# Mutations at the interface of an antibody Fv and CusF

Target, the cation efflux system protein CusF from Pseudomonadota: MRKVPPFALAALLALASPAWAQSVKATVTKVDPAAGKVTLDHERIPKLDMDAMTMAYKVKDPAMLKDLKSGDKVEFDVDEAGGQYTVTQIQKAK

Starting antibody Fv: VH: EVQLVESGGGLVQPGGSLRLSCAASGFTFSKDFMNWVRQAPGKGLEWVGQILLKPAGYTTHYAESVKGRFTISRDDSKNSLYLQMNSLKTEDTAVYYCARLDPRRSKNFYWGQGTTVTVSS VL: DIVMTQTPLSLSVTPGQPASISCKSSQSLQSSFGINYLNWVLQKPGQSPQRLIYEASKRDSGVPDRFSGSGSGTDFTLKISRVEAEDVGVYYCMQSRVLYTFGQGTKLEIK

Computed backbone of the complex, before any changes:
């Protein structure tokens, strides 16, 4: 007996297509939880047309900093909204 | 067409000051990092410094040879880039160019025709 | 500042022959992800500089495949497999690992 139709499975796979393919590689050089900032030695950020550099960024949610430490290799995303660059996603890389 | 026009160069004695200007047109100036590059007579290119964008707090960076003496600023409402040069030395003698050094957005770097600074007693 | 040293400073080449330019940096240009932030730039007479190679070995868009870059860490090479008359100008290596630094330049001439 078939219990699940093929279309239901395909719909679930479509919902799992996030846009993280544009994430930028970096190494964490400093974490400042009190300021809500992380300093990243990062590769070029194509969406900002920004060359590789080391720069401090504000994070969207201070909880993003909880498990980060100097030396961690990460992938991150950053947005320009209003007047400030803000890290919107950051995860340790394997 | 991208145009960068430098001005404010001249003859100055060691220890003196000059302020260079760069008028930009043909692109959205407020969205581009801007740089100063210089070329001493008979020498190669030397990067002097850069200024980032408003979302980065207009952060500036400098070559070690000019740090503490030169200050880069910009006025996005006037499409203008500035270089304040203080405590000038004879080794600062060069043609000074303002430049877009982001090659990903174009096939060539863009720079102006330059303005000449001569530091001599 | 990272110091970039090019050799030779001048190169005179018969058309159709290969050319090679060396660039050395005072510090490693390699990131923790293994990417080398070394660029090769050509300034033709009377023109703005144009980038030929980025990340040590990647050709920029529209650059002929006779140009190739190699190297890692502190030692880098630009090769031109067959020099053509349009290749004349001054070649700079430029590091972009920590801000920007140009090498002294290598003037390429046709003999």
């Amino acid at each position: 007996m078939r219990k699940v139709p093929p279309f239901a499975l395909a719909a679930l796979l479509a919902l799992a297509s996030p846009a993280w393919a544009q994430s930028v590689k970096a190494t964490v050089t400093k974490v400042d939880p009190a300021a809500g900032k992380v300093t990243l030695d990062h590769e070029r950020i194509p969406k900002l047309d920004m060359d590789a550099m080391t720069m401090a960024y504000k994070v969207k949610d201070p909880a993003m900093l909880k498990d980060l430490k100097s030396g961690d290799k990460v992938e991150f995303d950053v947005d320009e909204a209003g007047g400030q660059y803000t890290v919107t996603q950051i995860q340790k890389a394997k | 067409e991208v145009q960068l026009v430098e001005s404010g160069g001249g003859l100055v004695q060691p220890g003196g000051s000059l302020r260079l200007s760069c008028a930009a047109s043909g692109f959205t100036f407020s969205k581009d990092f801007m740089n100063w590059v210089r070329q001493a007579p008979g020498k190669g290119l030397e990067w002097v410094g850069q200024i980032l964008l408003k979302p980065a707090g207009y952060t500036t960076h400098y070559a070690e040879s000019v740090k503490g003496r030169f200050t880069i600023s910009r006025d996005d409402s006037k499409n203008s880039l500035y270089l304040q040069m203080n405590s000038l030395k004879t080794e600062d003698t060069a043609v000074y160019y303002c430049a877009r050094l982001d090659p990903r957005r174009s096939k060539n770097f863009y720079w102006g025709q330059g303005t000449t600074v001569t530091v001599s007693s | 500042d990272i110091v970039m040293t090019q050799t030779p400073l001048s190169l005179s080449v018969t058309p159709g022959q290969p050319a090679s330019i060396s660039c050395k940096s005072s510090q490693s240009l390699q990131s923790s992800f293994g990417i080398n932030y070394l660029n090769w730039v050509l300034q033709k007479p009377g023109q703005s500089p144009q980038r030929l190679i980025y990340e040590a070995s990647k050709r920029d868009s529209g650059v002929p495949d006779r140009f190739s870059g190699s190297g890692s860490g502190t030692d880098f090479t630009l090769k031109i497999s067959r020099v053509e008359a349009e290749d004349v100008g001054v070649y700079y290596c430029m590091q972009s690992r920590v801000l920007y630094t140009f090498g002294q330049g290598t003037k390429l001439e046709i003999k």

The site combined a hydrophobic patch (Met50, Met53, Met55, Tyr57, Tyr85), a group of acidic residues (Asp41, Glu43, Asp49, Asp51) and a strand surface around Lys25, Thr27 and Lys73. Binder residues are marked HC for the heavy chain or LC for the light chain, and unmarked residues belong to CusF. Numbering is sequential along each chain.

All structures and binding effects here were inferred by computation, not observed in an experiment. Each variant was made from the best design so far, called the working design, and compared with it.

## CDR-H2 at the Tyr85 strand

HC Pro55 to Asn replaced a residue that rested against Glu80, Gln84 and Tyr85 and shared a backbone hydrogen bond with Tyr85. Adding this mutation was predicted to make binding much weaker, and it was dropped. The variant could not be placed reliably on CusF, so its contacts were unknown. A polar amide may have suited this spot less well than the compact, nonpolar ring.

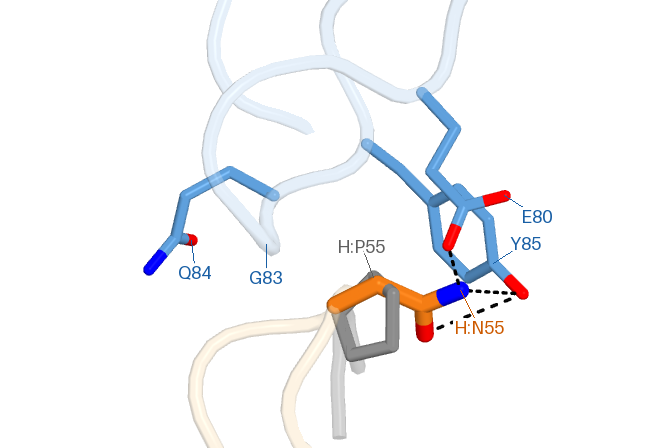
HC Pro55 to Asn near Glu80, Gln84 and Tyr85, with the old side chain gray, the new one orange and target residues blue. Dashes in these pictures mark polar contacts in a single prediction; only those that persist from model to model count as bonds in the text.

## The light-chain loops and CDR-H3

LC Phe33 to Gly was paired with LC Arg97 to Tyr. The phenylalanine had covered Lys25, Ala26, Glu43 and Lys73, and the arginine had formed a salt bridge with Asp41. The computed outcome was a loss of binding, so the starting design stayed. No dependable pose emerged. Losing either the aromatic packing or the charge pair could have been responsible.

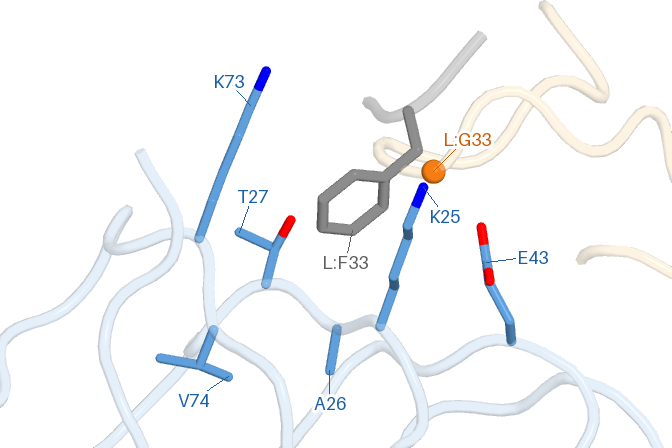
LC Phe33 to Gly, laid onto the earlier design's pose, near Lys25, Ala26, Glu43 and Lys73.

HC Lys107 to Arg came with LC Ser32 to Asp. The lysine had no lasting target contact, while the serine hydrogen-bonded to Thr27. With both mutations in place, the working design was predicted to be outperformed, and both were carried forward. HC Arg107 also lacked a lasting contact. LC Asp32 kept the Thr27 bond, and LC Ser31 and LC Tyr37 gained hydrogen bonds to Glu43. CDR-L1 may have settled more favorably, though this variant could not separate the two mutations.

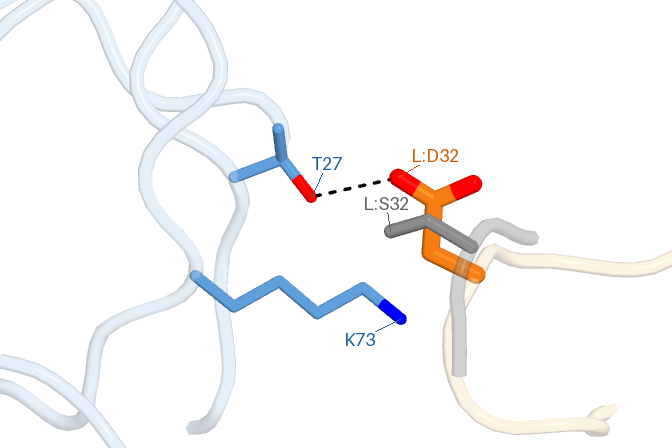
LC Ser32 to Asp beside Thr27 and Lys73.

## CDR-H2 and the methionine patch

HC Ala56 to Phe enlarged a side chain that had touched only Tyr85. Adding it was expected to make binding much tighter, and the variant became the working design. The ring lay against Met50, Met55, Tyr57 and Tyr85, and the pose shifted. HC Phe33 traded Met50 for Met55, HC Pro55 left Glu80, and HC Asp32 moved away from the like-charged Asp49. LC Asp32 gained a salt bridge with Lys73, and LC Phe33 reached His42. Burying a phenyl ring among pliable methionines and aromatic tyrosines probably drove the gain, helped by the new charge pairing.

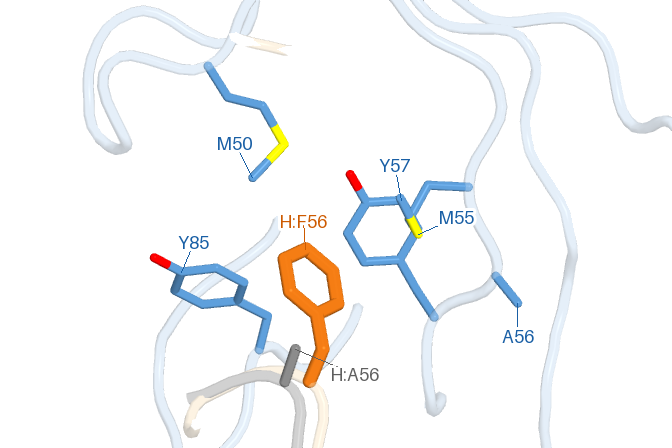
HC Ala56 to Phe among Met50, Met55, Tyr57 and Tyr85, with the old binder laid onto the new pose.

HC Pro55 to Asp put a charge where the proline still leaned on Tyr85 and bonded to its backbone. The predicted outcome was a large loss of binding, and the proline stayed. The model gave no trustworthy placement. A carboxylate is costly to strip of water, and nearby Glu80 may have repelled it.

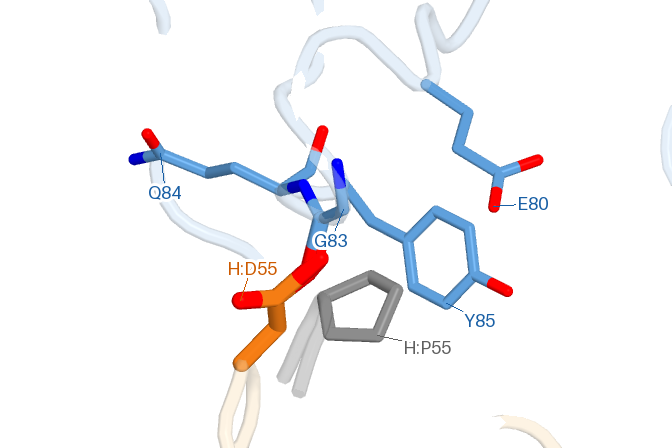
HC Pro55 to Asp near Glu80, Gln84 and Tyr85.

HC Phe56 to Ala was combined with LC Val98 to Glu. The ring had contacted Met50, Met55, Tyr57 and Tyr85, whereas the valine had no consistent partner. Against this pair, the working design was computed to be by far the better binder and was retained. HC Ala56 reached only Met55 and Tyr85, and LC Glu98 found no partner. The pose shifted, separating HC Phe33 from Met55 and LC Asp32 from Lys73. This resembled a reversal of the earlier gain, although the glutamate's share was unknown.

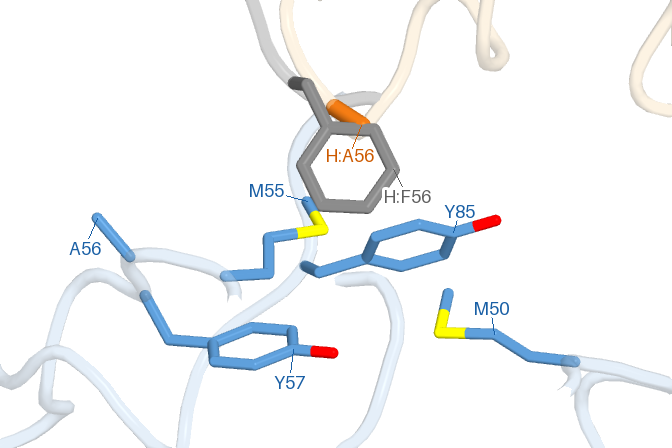
HC Phe56 to Ala beside Met50, Met55, Tyr57 and Tyr85.

HC Phe56 to Trp offered the same methionines and tyrosines a larger ring. Adding it was predicted to weaken binding greatly, and it was set aside. Tryptophan touched the same residues, so the contacts did not explain the loss. The indole may have been too bulky for a comfortable fit.

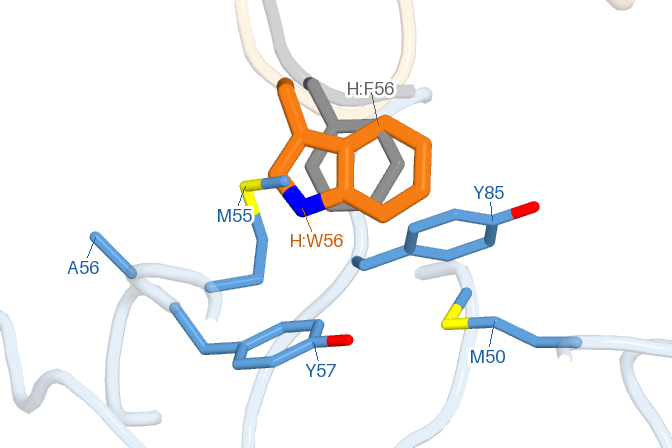
HC Phe56 to Trp among Met50, Met55, Tyr57 and Tyr85.

## CDR-L1 at Lys25 and Ala26

LC Phe33 to Arg replaced a ring that spanned Lys25, Ala26, His42 and Glu43. The modelled outcome was a loss of binding, and the phenylalanine was kept. Arginine held on to His42 and Glu43 but not Lys25 or Ala26. A like-charge approach between LC Asp32 and Asp41 also disappeared, apparently without compensating. A flat, neutral ring probably covered this surface better than a flexible cation near Lys25.

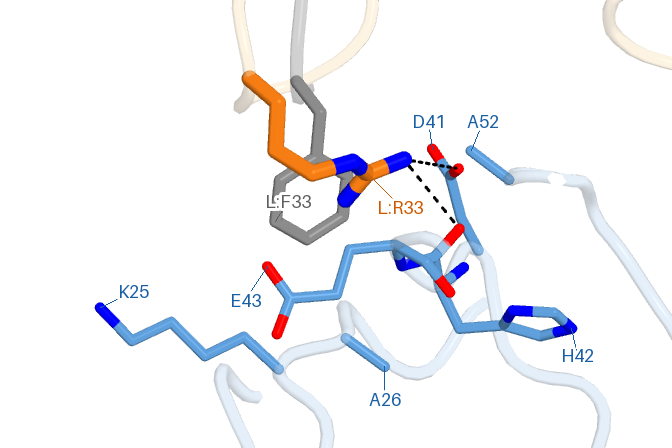
LC Phe33 to Arg near Lys25, Ala26, His42 and Glu43.

## CDR-H2 and CDR-H3

HC Pro55 to Thr placed a branched, polar side chain at the proline's contact with Tyr85. In the prediction, the working design remained much the better binder and was kept. Both the packing and the backbone hydrogen bond survived, leaving the loss unexplained by contacts. Branching next to the backbone may have strained the loop, or the hydroxyl may have been poorly accommodated.

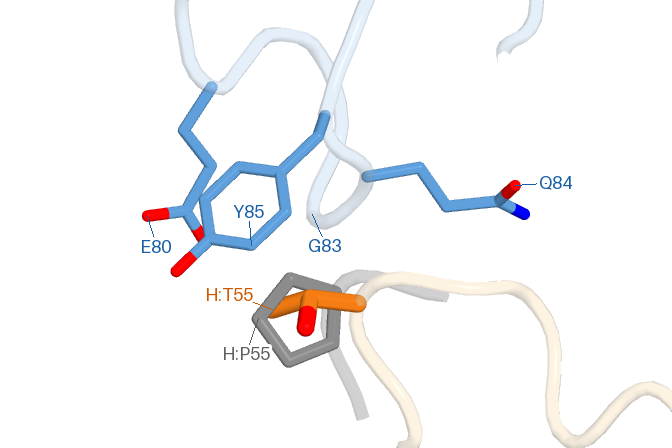
HC Pro55 to Thr near Glu80, Gln84 and Tyr85.

HC Arg107 to Lys restored the original residue at a position with no lasting target contact. This mutation was expected to leave binding about the same, and the arginine stayed. Lysine made no stable contact either. The two cations seemed interchangeable, which pointed to LC Ser32 to Asp as the likelier source of the earlier paired gain.

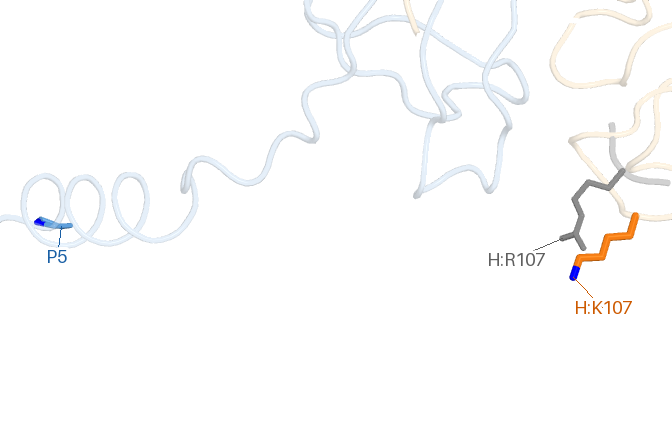
HC Arg107 to Lys, shown with target Pro5.

HC Pro55 to Ala trimmed the residue against Tyr85 to a methyl side chain. The computed outcome was no real change in binding, and the proline was retained. Alanine preserved both the packing and the backbone bond. Taken with asparagine, aspartate and threonine, this suggested a need for something small and nonpolar, with the proline ring itself dispensable.

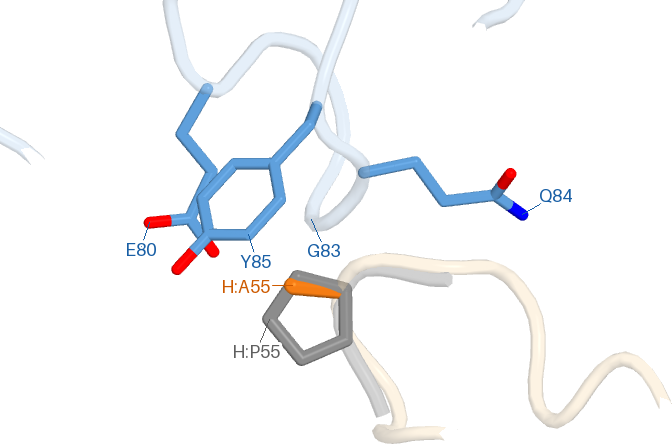
HC Pro55 to Ala near Glu80, Gln84 and Tyr85.

HC Phe56 to Ala was paired with HC Arg107 to Asp, taking the ring out of the methionine and tyrosine patch and reversing a charge that had no steady partner. The working design was predicted to bind far better than this variant and stood unchanged. HC Ala56 lost Met50 and Tyr57, while HC Asp107 made no lasting contact. The shifted pose broke the Lys73 salt bridge and brought HC Asp102 near Asp51. The missing ring could explain the loss, so the cost of the charge reversal remained unknown.

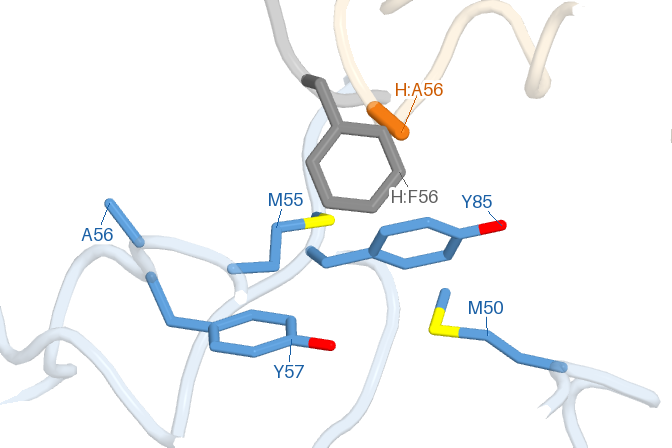
HC Phe56 to Ala, shown with Met50, Met55, Tyr57 and Tyr85.

## CDR-H1 at Met55

HC Phe33 to His exchanged the ring resting on Met55 for a smaller, more polar one. Adding it was predicted to make binding much weaker, and it was dropped. No reliable pose was obtained. Imidazole was probably a poorer partner for the nonpolar methionine.

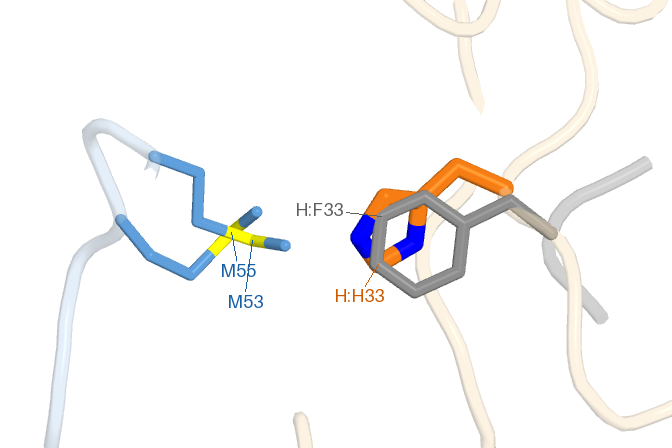
HC Phe33 to His beside Met53 and Met55.

HC Phe33 to Trp enlarged the same ring on Met55. The modelled outcome was a large loss of binding, so the phenylalanine stayed. Tryptophan reached Met53 as well as Met55, and the contacts gave no reason for the loss. With the histidine result, this suggested that both ring size and nonpolar character mattered.

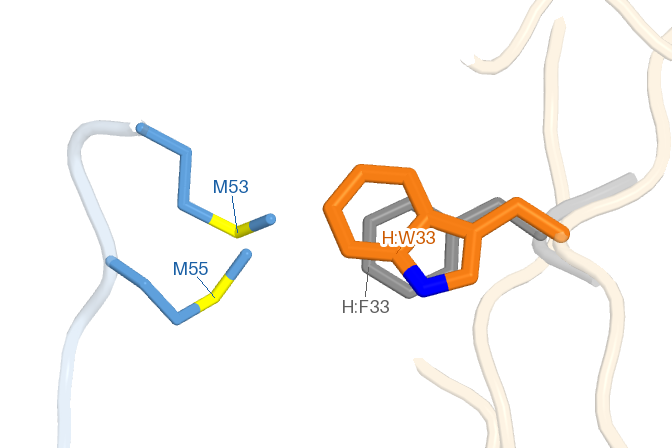
HC Phe33 to Trp beside Met53 and Met55.

## CDR-L1 and CDR-H3 around the acidic residues

LC Ser31 to Tyr put a large aromatic residue where the serine had only grazed Asp41. The working design was computed to be much the better binder and was retained. The variant could not be positioned with confidence. There may have been too little room for a tyrosine between this loop and CusF.

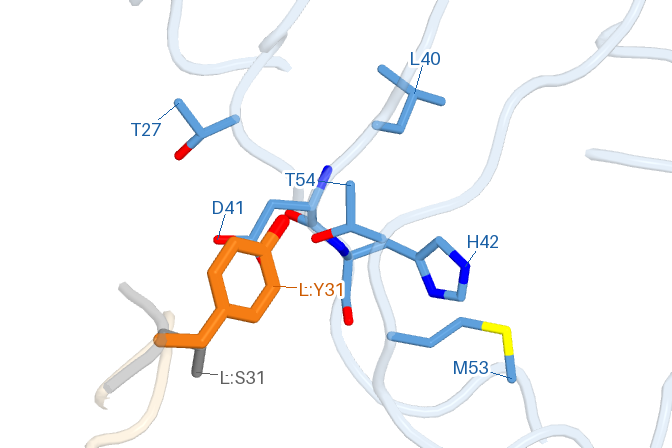
LC Ser31 to Tyr, laid onto the earlier design's pose, near Thr27, Asp41, His42 and Met53.

HC Ser106 to Lys came with LC Tyr37 to Ile. The serine had brushed Asp51, and the tyrosine had hydrogen-bonded to the backbone of Ala52. Adding the pair was expected to weaken binding sharply, and neither was kept. HC Lys106 lay against Asp51 without forming a salt bridge, and LC Ile37 scarcely reached Ala52. The lost hydrogen bond, the lysine's bulk or both may have been responsible.

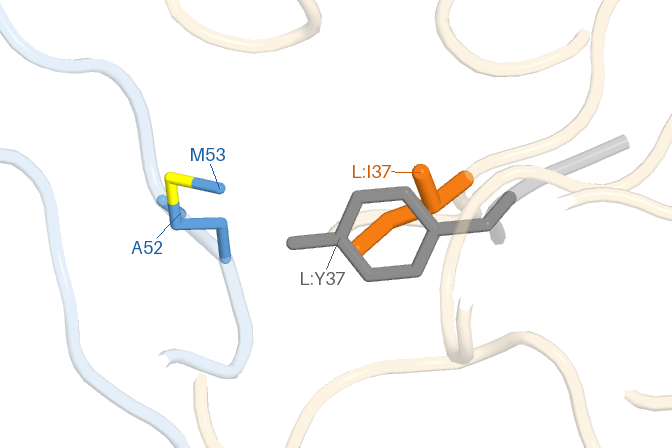
LC Tyr37 to Ile beside Ala52 and Met53.

## The base of CDR-H3

HC Leu101 to Gln introduced a polar side chain at a position with no persistent target contact. The predicted outcome was a gain in binding, and the variant became the working design. Glutamine did not engage CusF steadily either, but HC Pro103 gained a backbone hydrogen bond with Asp51 and HC Arg104 settled against Asp49. The mutation probably acted through the shape of the loop, outweighing a new like-charge approach between LC Glu55 and Asp51.

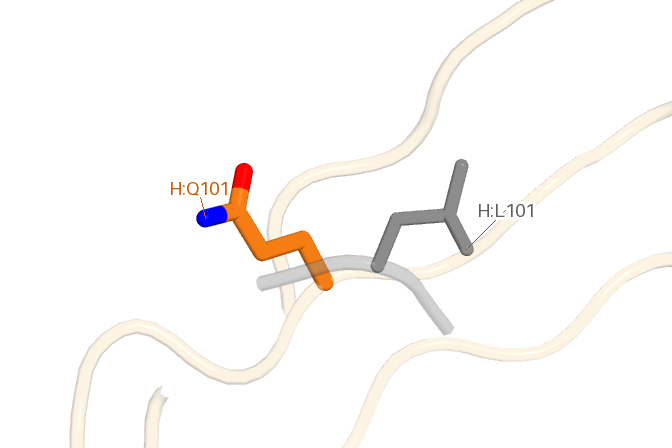
HC Leu101 to Gln, with no target residue close enough to be drawn.

HC Gln101 to Pro constrained the backbone at that same non-contacting position. The working design was predicted to remain by far the better binder, and the glutamine stayed. Proline had no steady contact of its own. The HC Pro103 bond to Asp51 and the HC Arg104 contact with Asp49 vanished, although HC Arg107 gained a bond to the Ala52 backbone and HC Pro55 reached Gln84. Proline, rigid and lacking a backbone NH, probably bent the loop into a less suitable shape.

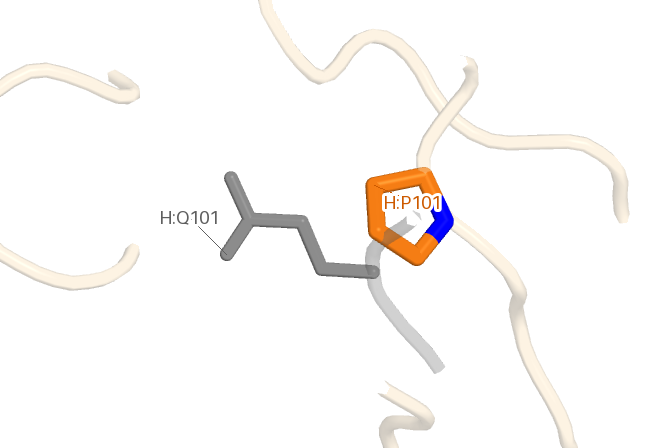
HC Gln101 to Pro, with no target residue near enough to appear.

## The whole interface

The best design overall: VH: EVQLVESGGGLVQPGGSLRLSCAASGFTFSKDFMNWVRQAPGKGLEWVGQILLKPFGYTTHYAESVKGRFTISRDDSKNSLYLQMNSLKTEDTAVYYCARQDPRRSRNFYWGQGTTVTVSS VL: DIVMTQTPLSLSVTPGQPASISCKSSQSLQSDFGINYLNWVLQKPGQSPQRLIYEASKRDSGVPDRFSGSGSGTDFTLKISRVEAEDVGVYYCMQSRVLYTFGQGTKLEIK

It carried HC Ala56 to Phe, HC Leu101 to Gln, HC Lys107 to Arg and LC Ser32 to Asp. It was predicted to bind far better than the starting design, and its interface was modelled with confidence.

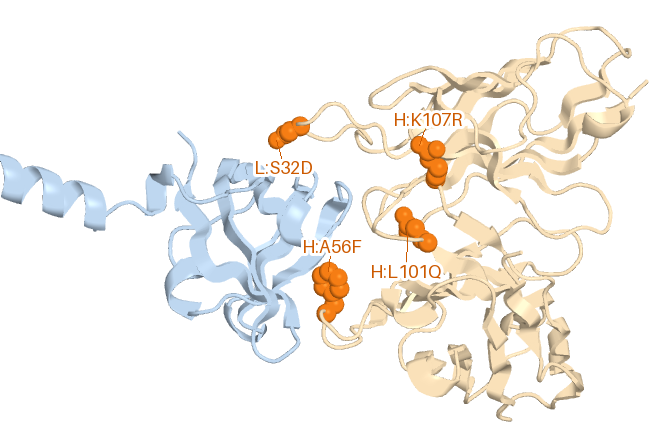
The final complex, with CusF pale blue, the binder pale orange and the side chains that differ from the start as orange spheres.

The predictions favored phenyl rings on the hydrophobic patch, with HC Phe56 against Met50, Met55, Tyr57 and Tyr85, and HC Phe33 against Met53 and Met55. HC Leu52 added packing on Met55. At HC position 55, they favored a small, nonpolar proline or alanine whose backbone bonded to Tyr85.

On the polar side, they favored LC Phe33 across Lys25, Ala26, His42 and Glu43, and probably LC Asp32 for its pairing with Thr27 and Lys73. LC Tyr37 bonded to Ala52 and LC Arg97 to Asp41, though neither was tested alone. In CDR-H3, HC Gln101 was preferred, apparently for presenting HC Pro103 and HC Arg104 to the acidic loop, where HC Ser106 also bonded to Asp51. Either lysine or arginine served at HC position 107.

The predictions argued against tryptophan at HC positions 33 and 56, histidine at HC 33, alanine at HC 56, polar or acidic residues at HC 55, proline at HC 101, tyrosine at LC 31 and arginine at LC 33. Overall, they favored side chains sized to their sites and loops able to meet the target's backbone, over simply adding bulk.